Minibinder substitutions against a Rummeliibacillus VOC family protein

The target was a VOC family protein from Rummeliibacillus.

Target sequence: MHLLSSVSVLLVSDIELARLFYQTVLSCHEVDGILFRRDCGLAIKLVQAEKIEDVKPNRNLWNVFSYVEDEERLDKLFHEAKAHGALFAYYPKIREIGDEKLKEFAIRDLDGYLIGFGLAIER

Starting binder sequence: MKVSEVRELVENMPDEFLEELAEAQEKYIEDRKKARRLSLISVFYGMYKETGDDKYLEKMAKLMS

The predicted pose of the binder on its target:
């Protein structure tokens, strides 16, 4: 059994369609009600909203950000998601944060949650 | 759109197809019905690529009408 560091909880408009999205587009596996990928830090718990208007994703902020172990794995994840139909808010790019550089990309899920993936790289 | 037109886009111009959907989703992100429809099209695209089952092209065509 592997220990997880954290689980992101997402309130969703249609839990069955959201499950399909994560299992298809992001190739997640579901174990004990948690959707995750073993090659990155993505771990999602989906909660069905009673009212659709309660689902309020951030427009330009990550709702979830998952670190990936290295650049090769990030690039592989990007290409796999693209092949499975992911709609990217942005393609891989370098963002500078103080003295560090982050390579990242992001996709939107069915409810508009911004799901980011990335890693810190050398300046 | 007709199923045959959807098949042609998906098989011959997949990158352009997905890029146009992503651009539309970002443009209309505040319109949740439209954005969700665009995202569903991409989910069925993924199911079509994974299975080869034409029923997913039919679902895409319906959503694009």
């Amino acid at each position: 059994m592997h220990l997880l560091s954290s689980v992101s909880v997402l309130l969703v408009s249609d839990i069955e369609l959201a499950r399909l999205f994560y299992q298809t587009v992001l190739s997640c596996h579901e174990v004990d009600g948690i959707l995750f990928r073993r090659d990155c830090g993505l771990a999602i718990k989906l909660v069905q909203a009673e009212k659709i208007e309660d689902v309020k994703p951030n427009r330009n902020l990550w709702n979830v950000f998952s670190y990936v172990e290295d650049e090769e794995r990030l690039d592989k994840l990007f290409h796999e998601a693209k092949a499975h139909g992911a709609l990217f808010a942005y393609y891989p790019k370098i963002r500078e944060i103080g003295d560090e550089k982050l390579k990242e990309f992001a996709i939107r899920d069915l409810d508009g949650y911004l799901i980011g993936f990335g890693l810190a790289i050398e300046r | 759109m007709k199923v045959s037109e959807v098949r042609e886009l998906v098989e011959n111009m997949p990158d352009e197809f997905l890029e146009e959907l992503a651009e539309a989703q970002e443009k209309y992100i505040e319109d949740r019905k439209k954005a969700r429809r665009l995202s569903l099209i991409s989910v069925f695209y993924g199911m079509y690529k994974e299975t080869g089952d034409d029923k997913y092209l039919e679902k895409m065509a319906k959503l694009m009408s």

All structures here were modelled, so every effect on binding is a prediction rather than a measurement.

The first design made two substitutions in the binder, A22M and K49E. Ala22, in helix 2, had rested against target Leu87, while Lys49, in helix 3, had only grazed target Ala83. The variant showed far poorer predicted binding than the start and was dropped. No reliable bound arrangement emerged. Methionine may have been too large for the space beside target Leu87, but the charge reversal could also have mattered.

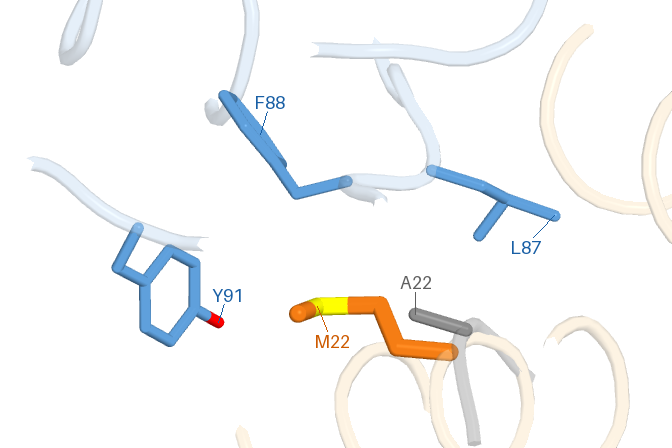
A22M beside target Leu87, Phe88 and Tyr91, with the old side chain gray, the new one orange and target residues blue. Throughout, dashed lines are the polar contacts of just the one model drawn; the text goes by what most predictions agree on, which may be fewer bonds.

The next design combined Q25M in helix 2 with A35V in helix 3. Gln25 had lain against target Arg108, and Ala35 had no lasting contact. Predicted affinity improved, and this became the working design. Met25 stayed against target Arg108, Val35 reached target Asp111, and binder Arg32 shifted its backbone hydrogen bond from target Asp111 to Ile52. Binder Arg36 lost a salt bridge. Added nonpolar contact plausibly outweighed that loss, though neither substitution could be credited alone.

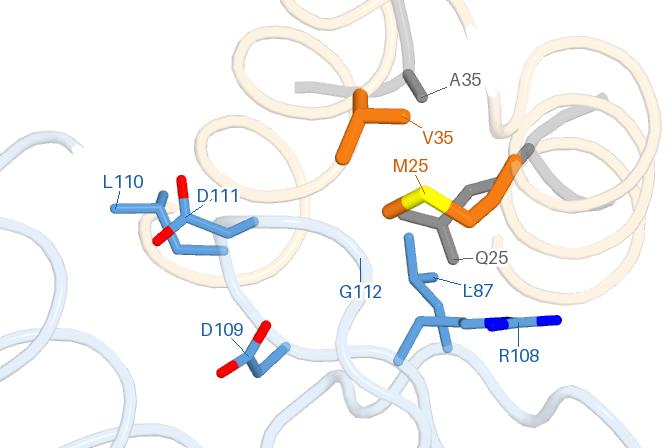
Q25M and A35V with target Leu87 and the stretch from Arg108 to Gly112.

K33E and K34I replaced two helix 3 lysines that had no regular contact with the target. The modelling suggested better binding, and both were carried into the working design. Neither new residue engaged the target, so contacts did not explain the gain. An indirect effect on the helix or the binder's net charge was possible.

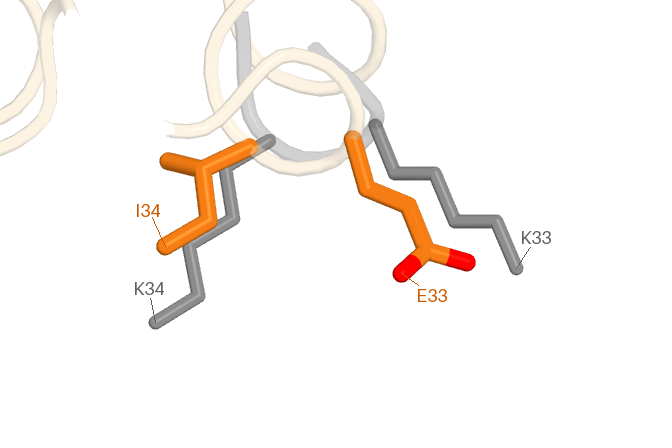
K33E and K34I, with no target residue near enough to be drawn.

L21Q and E50R came next. Leu21, in helix 2, had leaned on target Leu87, and Glu50, in helix 3, on target His84. This was probably a worse binder, by prediction, and was not kept. Gln21 still met target Leu87, while Arg50 added hydrogen bonds to target Ser27 and the Thr24 backbone. Placing a polar amide against a leucine may have cost more than those bonds returned.

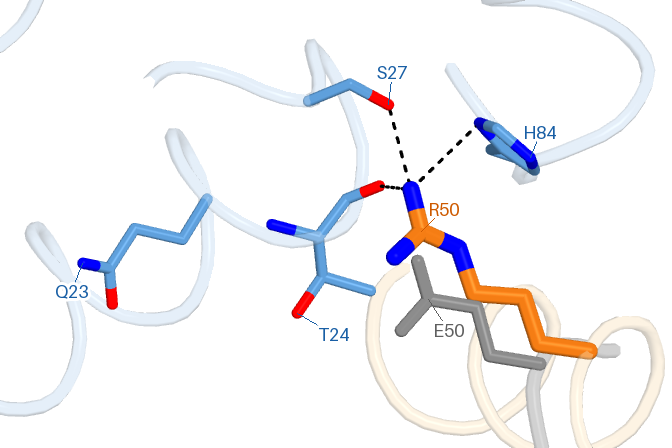
E50R with target Gln23, Thr24, Ser27 and His84.

Another design paired I29G with S42H. Ile29, in the loop between helices 2 and 3, had contacted target Arg108 and Gly112. Ser42, in helix 3, had hydrogen-bonded to the target Gly85 backbone and touched target Leu87. The interface was predicted to be far less stable, and the pair was discarded. The model found no convincing placement for the binder. Glycine may have removed useful packing, histidine may have crowded the target backbone, or both.

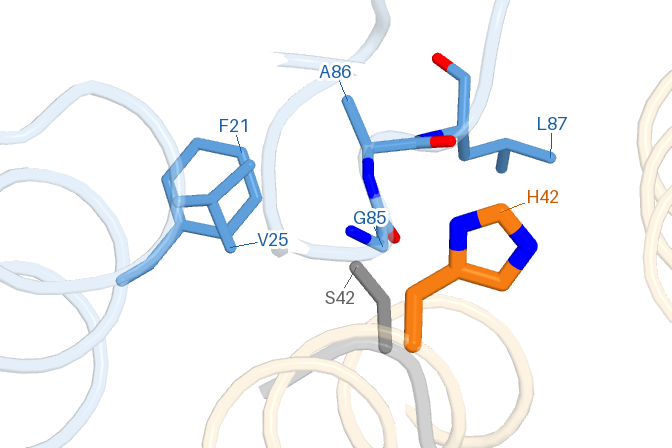
S42H with target Phe21, Val25, Gly85, Ala86 and Leu87.

S42G, tried alone, removed the same serine side chain from beside target Gly85 and Leu87. Bearing this substitution, the binder was expected to bind more strongly, and it became the working design. Gly42 only brushed target His84 and Gly85, and the hydrogen bond was gone. Binder Arg36, however, now lay against target Leu17 and Leu110, while giving up a salt bridge to target Asp14. Removing the side chain plausibly let helix 3 settle better onto this hydrophobic patch.

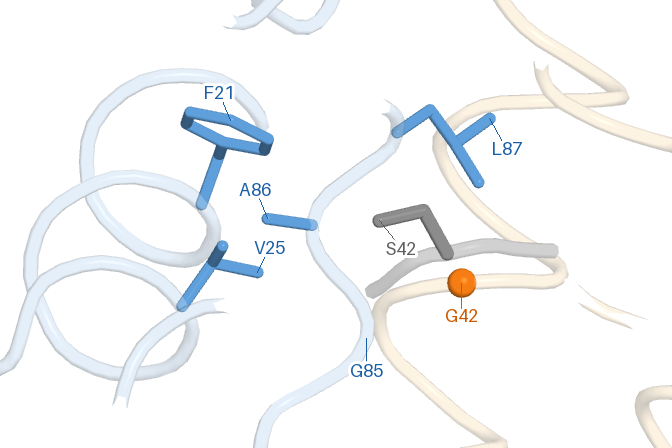
S42G with target Phe21, Val25, Gly85, Ala86 and Leu87.

L21Y and M25Q changed the helix 2 residues lying against target Leu87 and Arg108, respectively, returning position 25 to its starting identity. The variant showed much poorer predicted binding and was set aside. Both new residues kept those partners, but binder Ile29 lost target Gly112 and binder Arg36 lost target Leu17. A bulky ring may have shifted the binder, and glutamine may have suited the site less well than methionine.

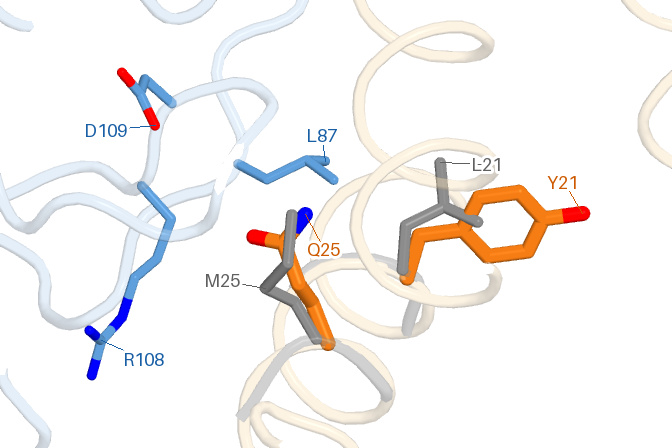
M25Q and L21Y with target Leu87, Arg108 and Asp109.

L18S altered a helix 2 leucine that had only light contact with target Lys82, Gly85 and Leu87. Predicted affinity declined, so leucine stayed. Ser18 just reached target Leu87, and the hydrogen bond from binder Glu19 to target Tyr91 disappeared. Even a loosely fitted leucine apparently helped, perhaps by covering nonpolar surface or supporting the helix.

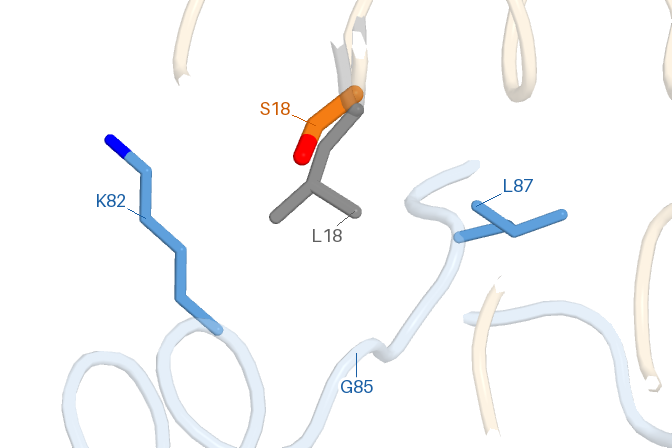
L18S with target Lys82, Gly85 and Leu87.

A22K was combined with E50S. Ala22 had sat against target Leu87, and Glu50 by now only skimmed target His84. The calculation suggested poorer binding, and neither was retained. Lys22 lay along target Phe88 and Tyr91 instead, Ser50 had no lasting partner, and binder Glu26 lost its packing against target Arg108. As with methionine, a long side chain at position 22 may have fitted badly, though it was never tested alone.

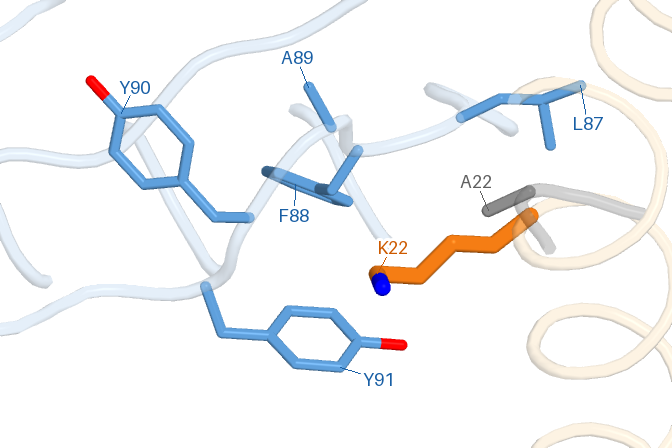
A22K with the target stretch from Leu87 to Tyr91.

E30W replaced a loop glutamate that had touched target Arg59 and formed a salt bridge with it. The prediction was for a roughly neutral change, and the working design kept glutamate. Trp30 lay against target Pro57 and Arg59. The broad ring plausibly recovered through packing what was lost with the charge pair.

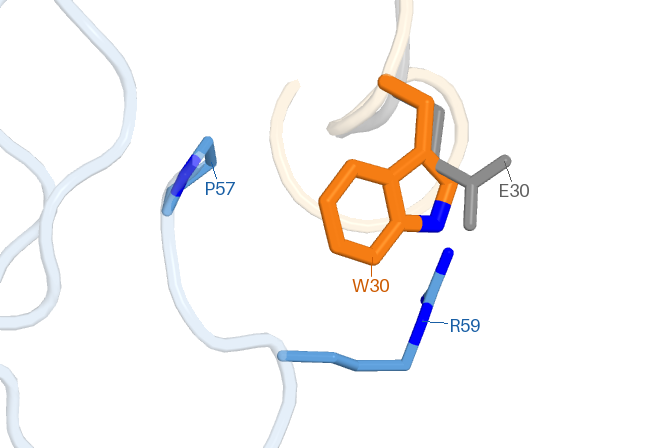
E30W with target Pro57 and Arg59.

D15N and Y45R were made together. Asp15, in helix 2, had formed a salt bridge with target Lys82, and Tyr45, in helix 3, had covered target Gly85. The modelled interface was much less stable, and the design was dropped. Asn15 scarcely reached target Lys82, and Arg45 made only glancing contact with target Lys82 and Ala83. Removing a negative charge and adding a positive one near that lysine was probably unfavorable, as was losing the aromatic cover.

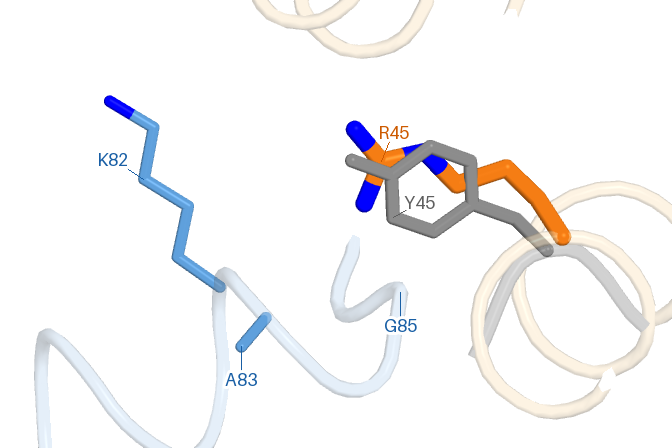
Y45R with target Lys82, Ala83 and Gly85.

R36Y and Y45T both changed helix 3. Arg36 had hydrogen-bonded to target Ser13 and lain across target Leu17 and Leu110, while Tyr45 had rested on target Gly85. With these substitutions, the binder was predicted to bind less strongly, and they were not kept. Tyr36 held both leucine contacts but lost the hydrogen bond, and Thr45 no longer engaged the target. Either loss could have explained the decline.

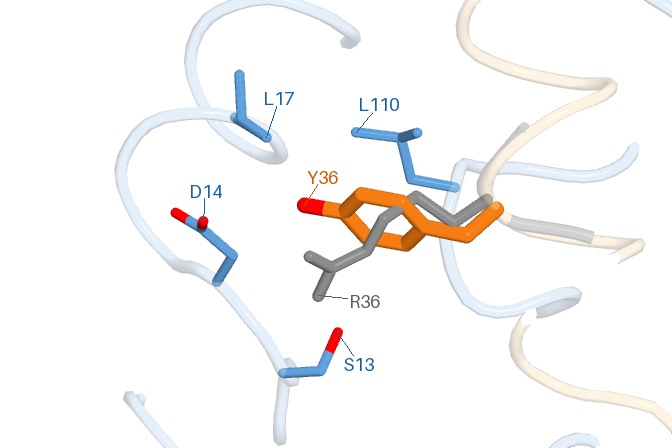
R36Y with target Ser13, Asp14, Leu17 and Leu110.

I29Y was paired with G46N. Ile29 had fitted against target Arg108 and Gly112, and Gly46, in helix 3, had lightly touched target Ala83, His84 and Gly85. The variant showed far poorer computed binding and was discarded. Tyr29 hydrogen-bonded to the target Arg59 backbone and Asn46 met target His84, but binder Arg36 lost both leucine contacts. Extra bulk at either position may have lifted helix 3 off that patch.

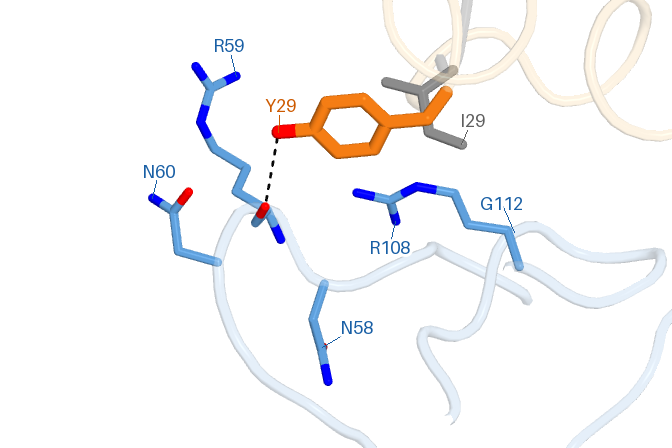
I29Y with target Asn58, Arg59, Asn60, Arg108 and Gly112.

L18Y and I29Q replaced the leucine loosely facing target Lys82, Gly85 and Leu87, and the isoleucine against target Arg108 and Gly112. Predicted affinity fell far below that of the working design, which stood. Tyr18 contacted target Lys82, Leu87 and Phe88 and hydrogen-bonded to the Ala86 backbone, while Gln29 hydrogen-bonded to target Arg108. However, binder Asp15, Glu19 and Ala22 all lost their usual contacts. The ring may have displaced helix 2, with lost packing at position 29 possibly adding to the cost.

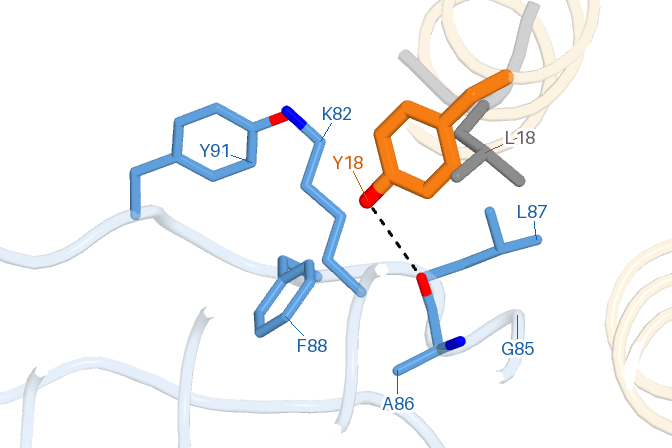
L18Y with target Lys82, Gly85 through Phe88, and Tyr91.

E50F replaced the glutamate that just reached target His84. The modelling suggested essentially unchanged binding, and the substitution was not adopted. Phe50 settled against target Ala83 and His84, but contact at this apparently peripheral site seemed to add little.

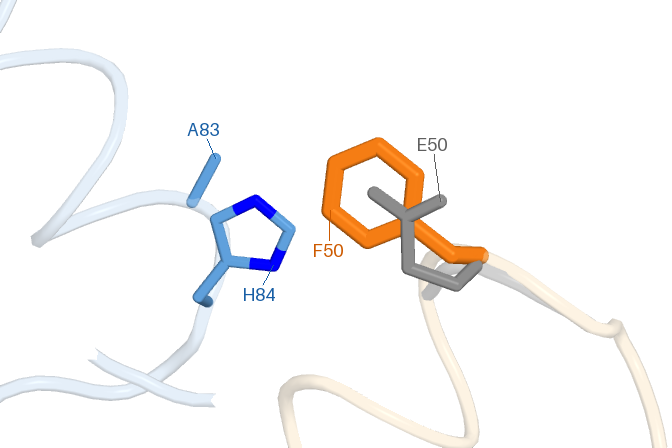
E50F with target Ala83 and His84.

V35A and G42S restored two starting residues. Val35 had touched target Asp111, and Gly42 had sat lightly by target His84 and Gly85. This was probably a much worse binder, according to the prediction, and both reversions were rejected. Ala35 lost its contact. Ser42 regained its hydrogen bond to target Gly85, but binder Arg36 left target Leu17. This fitted the earlier preference for glycine, although the share due to position 35 was unresolved.

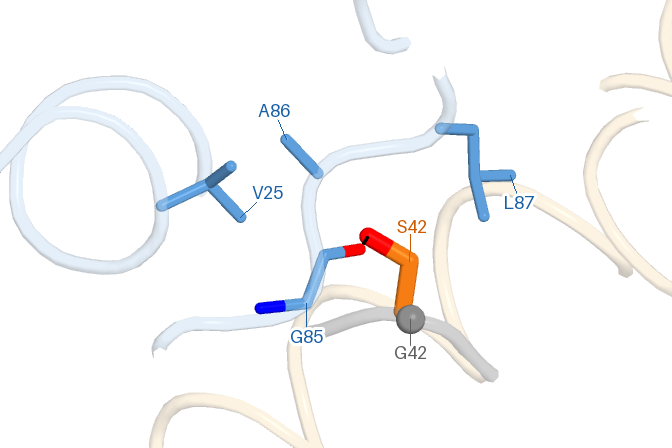
G42S with target Val25, Gly85, Ala86 and Leu87.

V35T and S39N changed helix 3 residues that had lain against target Asp111 and Leu110, respectively. The interface was computed to be far less stable, and neither was kept. Thr35 only grazed target Leu110. Asn39 contacted target Phe21, Asp109 and Leu110 and hydrogen-bonded to the Arg108 and Asp109 backbone, but binder Ile29 lost target Gly112 and binder Arg36 lost target Leu110. Asparagine may have crowded a tight site, and threonine offered less nonpolar surface than valine.

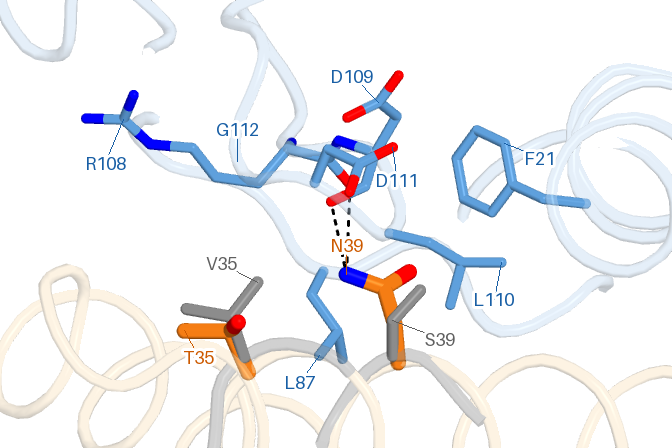
S39N and V35T with target Phe21, Leu87 and Arg108 through Gly112.

M25E and I29V changed two residues bordering target Arg108, with Ile29 also touching target Gly112. Carrying both, the binder was expected to bind less strongly, so the working design stayed. Glu25 lay against target Leu87 and Arg108 without forming a salt bridge. Val29 kept target Arg108 but traded Gly112 for Arg59, making a backbone hydrogen bond there, and binder Val35 lost target Asp111. This region plausibly favored the nonpolar bulk of the previous pair.

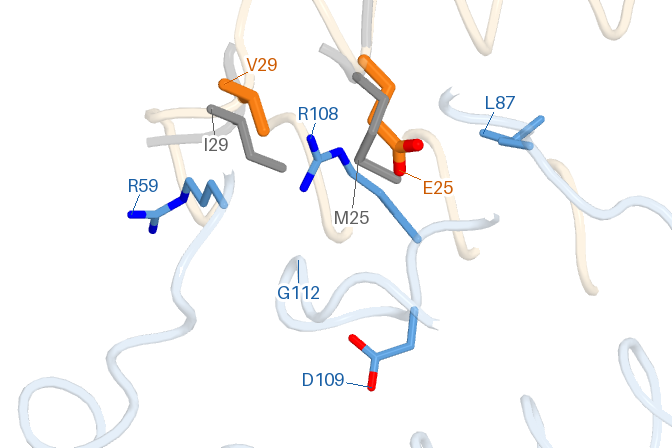
I29V and M25E with target Arg59, Leu87, Arg108, Asp109 and Gly112.

The best design overall carried Q25M, K33E, K34I, A35V and S42G. It was predicted to bind far better than the start, with a confidently modelled interface.

Final binder sequence: MKVSEVRELVENMPDEFLEELAEAMEKYIEDREIVRRLSLIGVFYGMYKETGDDKYLEKMAKLMS

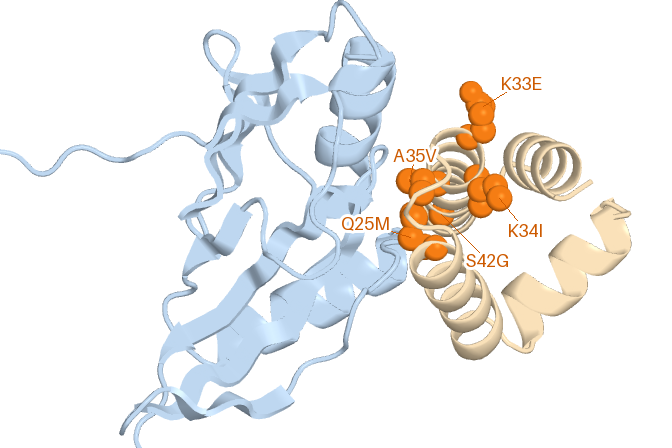
The whole final complex, with the target pale blue, the binder pale orange and side chains that differ from the start as orange spheres.

The predictions favored a closely seated helix 3, with binder Arg36, Ser39 and Leu40 over target Leu110 and nearby Leu17, and binder Val43 and Met47 covering target Leu20, Phe21 and Thr24. Binder Val35 met target Asp111, and Tyr45 covered target Gly85. Glycine was preferred at binder position 42, even at the cost of a hydrogen bond, and small residues at 39 and 46 appeared safest.

Around target Leu87, the favored binder had leucines at 18 and 21 and a small alanine at 22. Against target Arg108, it had nonpolar Met25 and Ile29, plus a salt bridge from Glu26. Binder Asp15, Glu19 and Arg36 supplied polar links to target Lys82, Tyr91 and Ser13. Binder positions 30 and 50 accepted aromatic residues without gain, while the benefit from Glu33 and Ile34 remained unexplained.

The predictions argued against enlarging the closely fitted residues or making the nonpolar ones polar, although most of that evidence came from paired substitutions. New hydrogen bonds repeatedly failed to bring a predicted gain when existing packing was disturbed.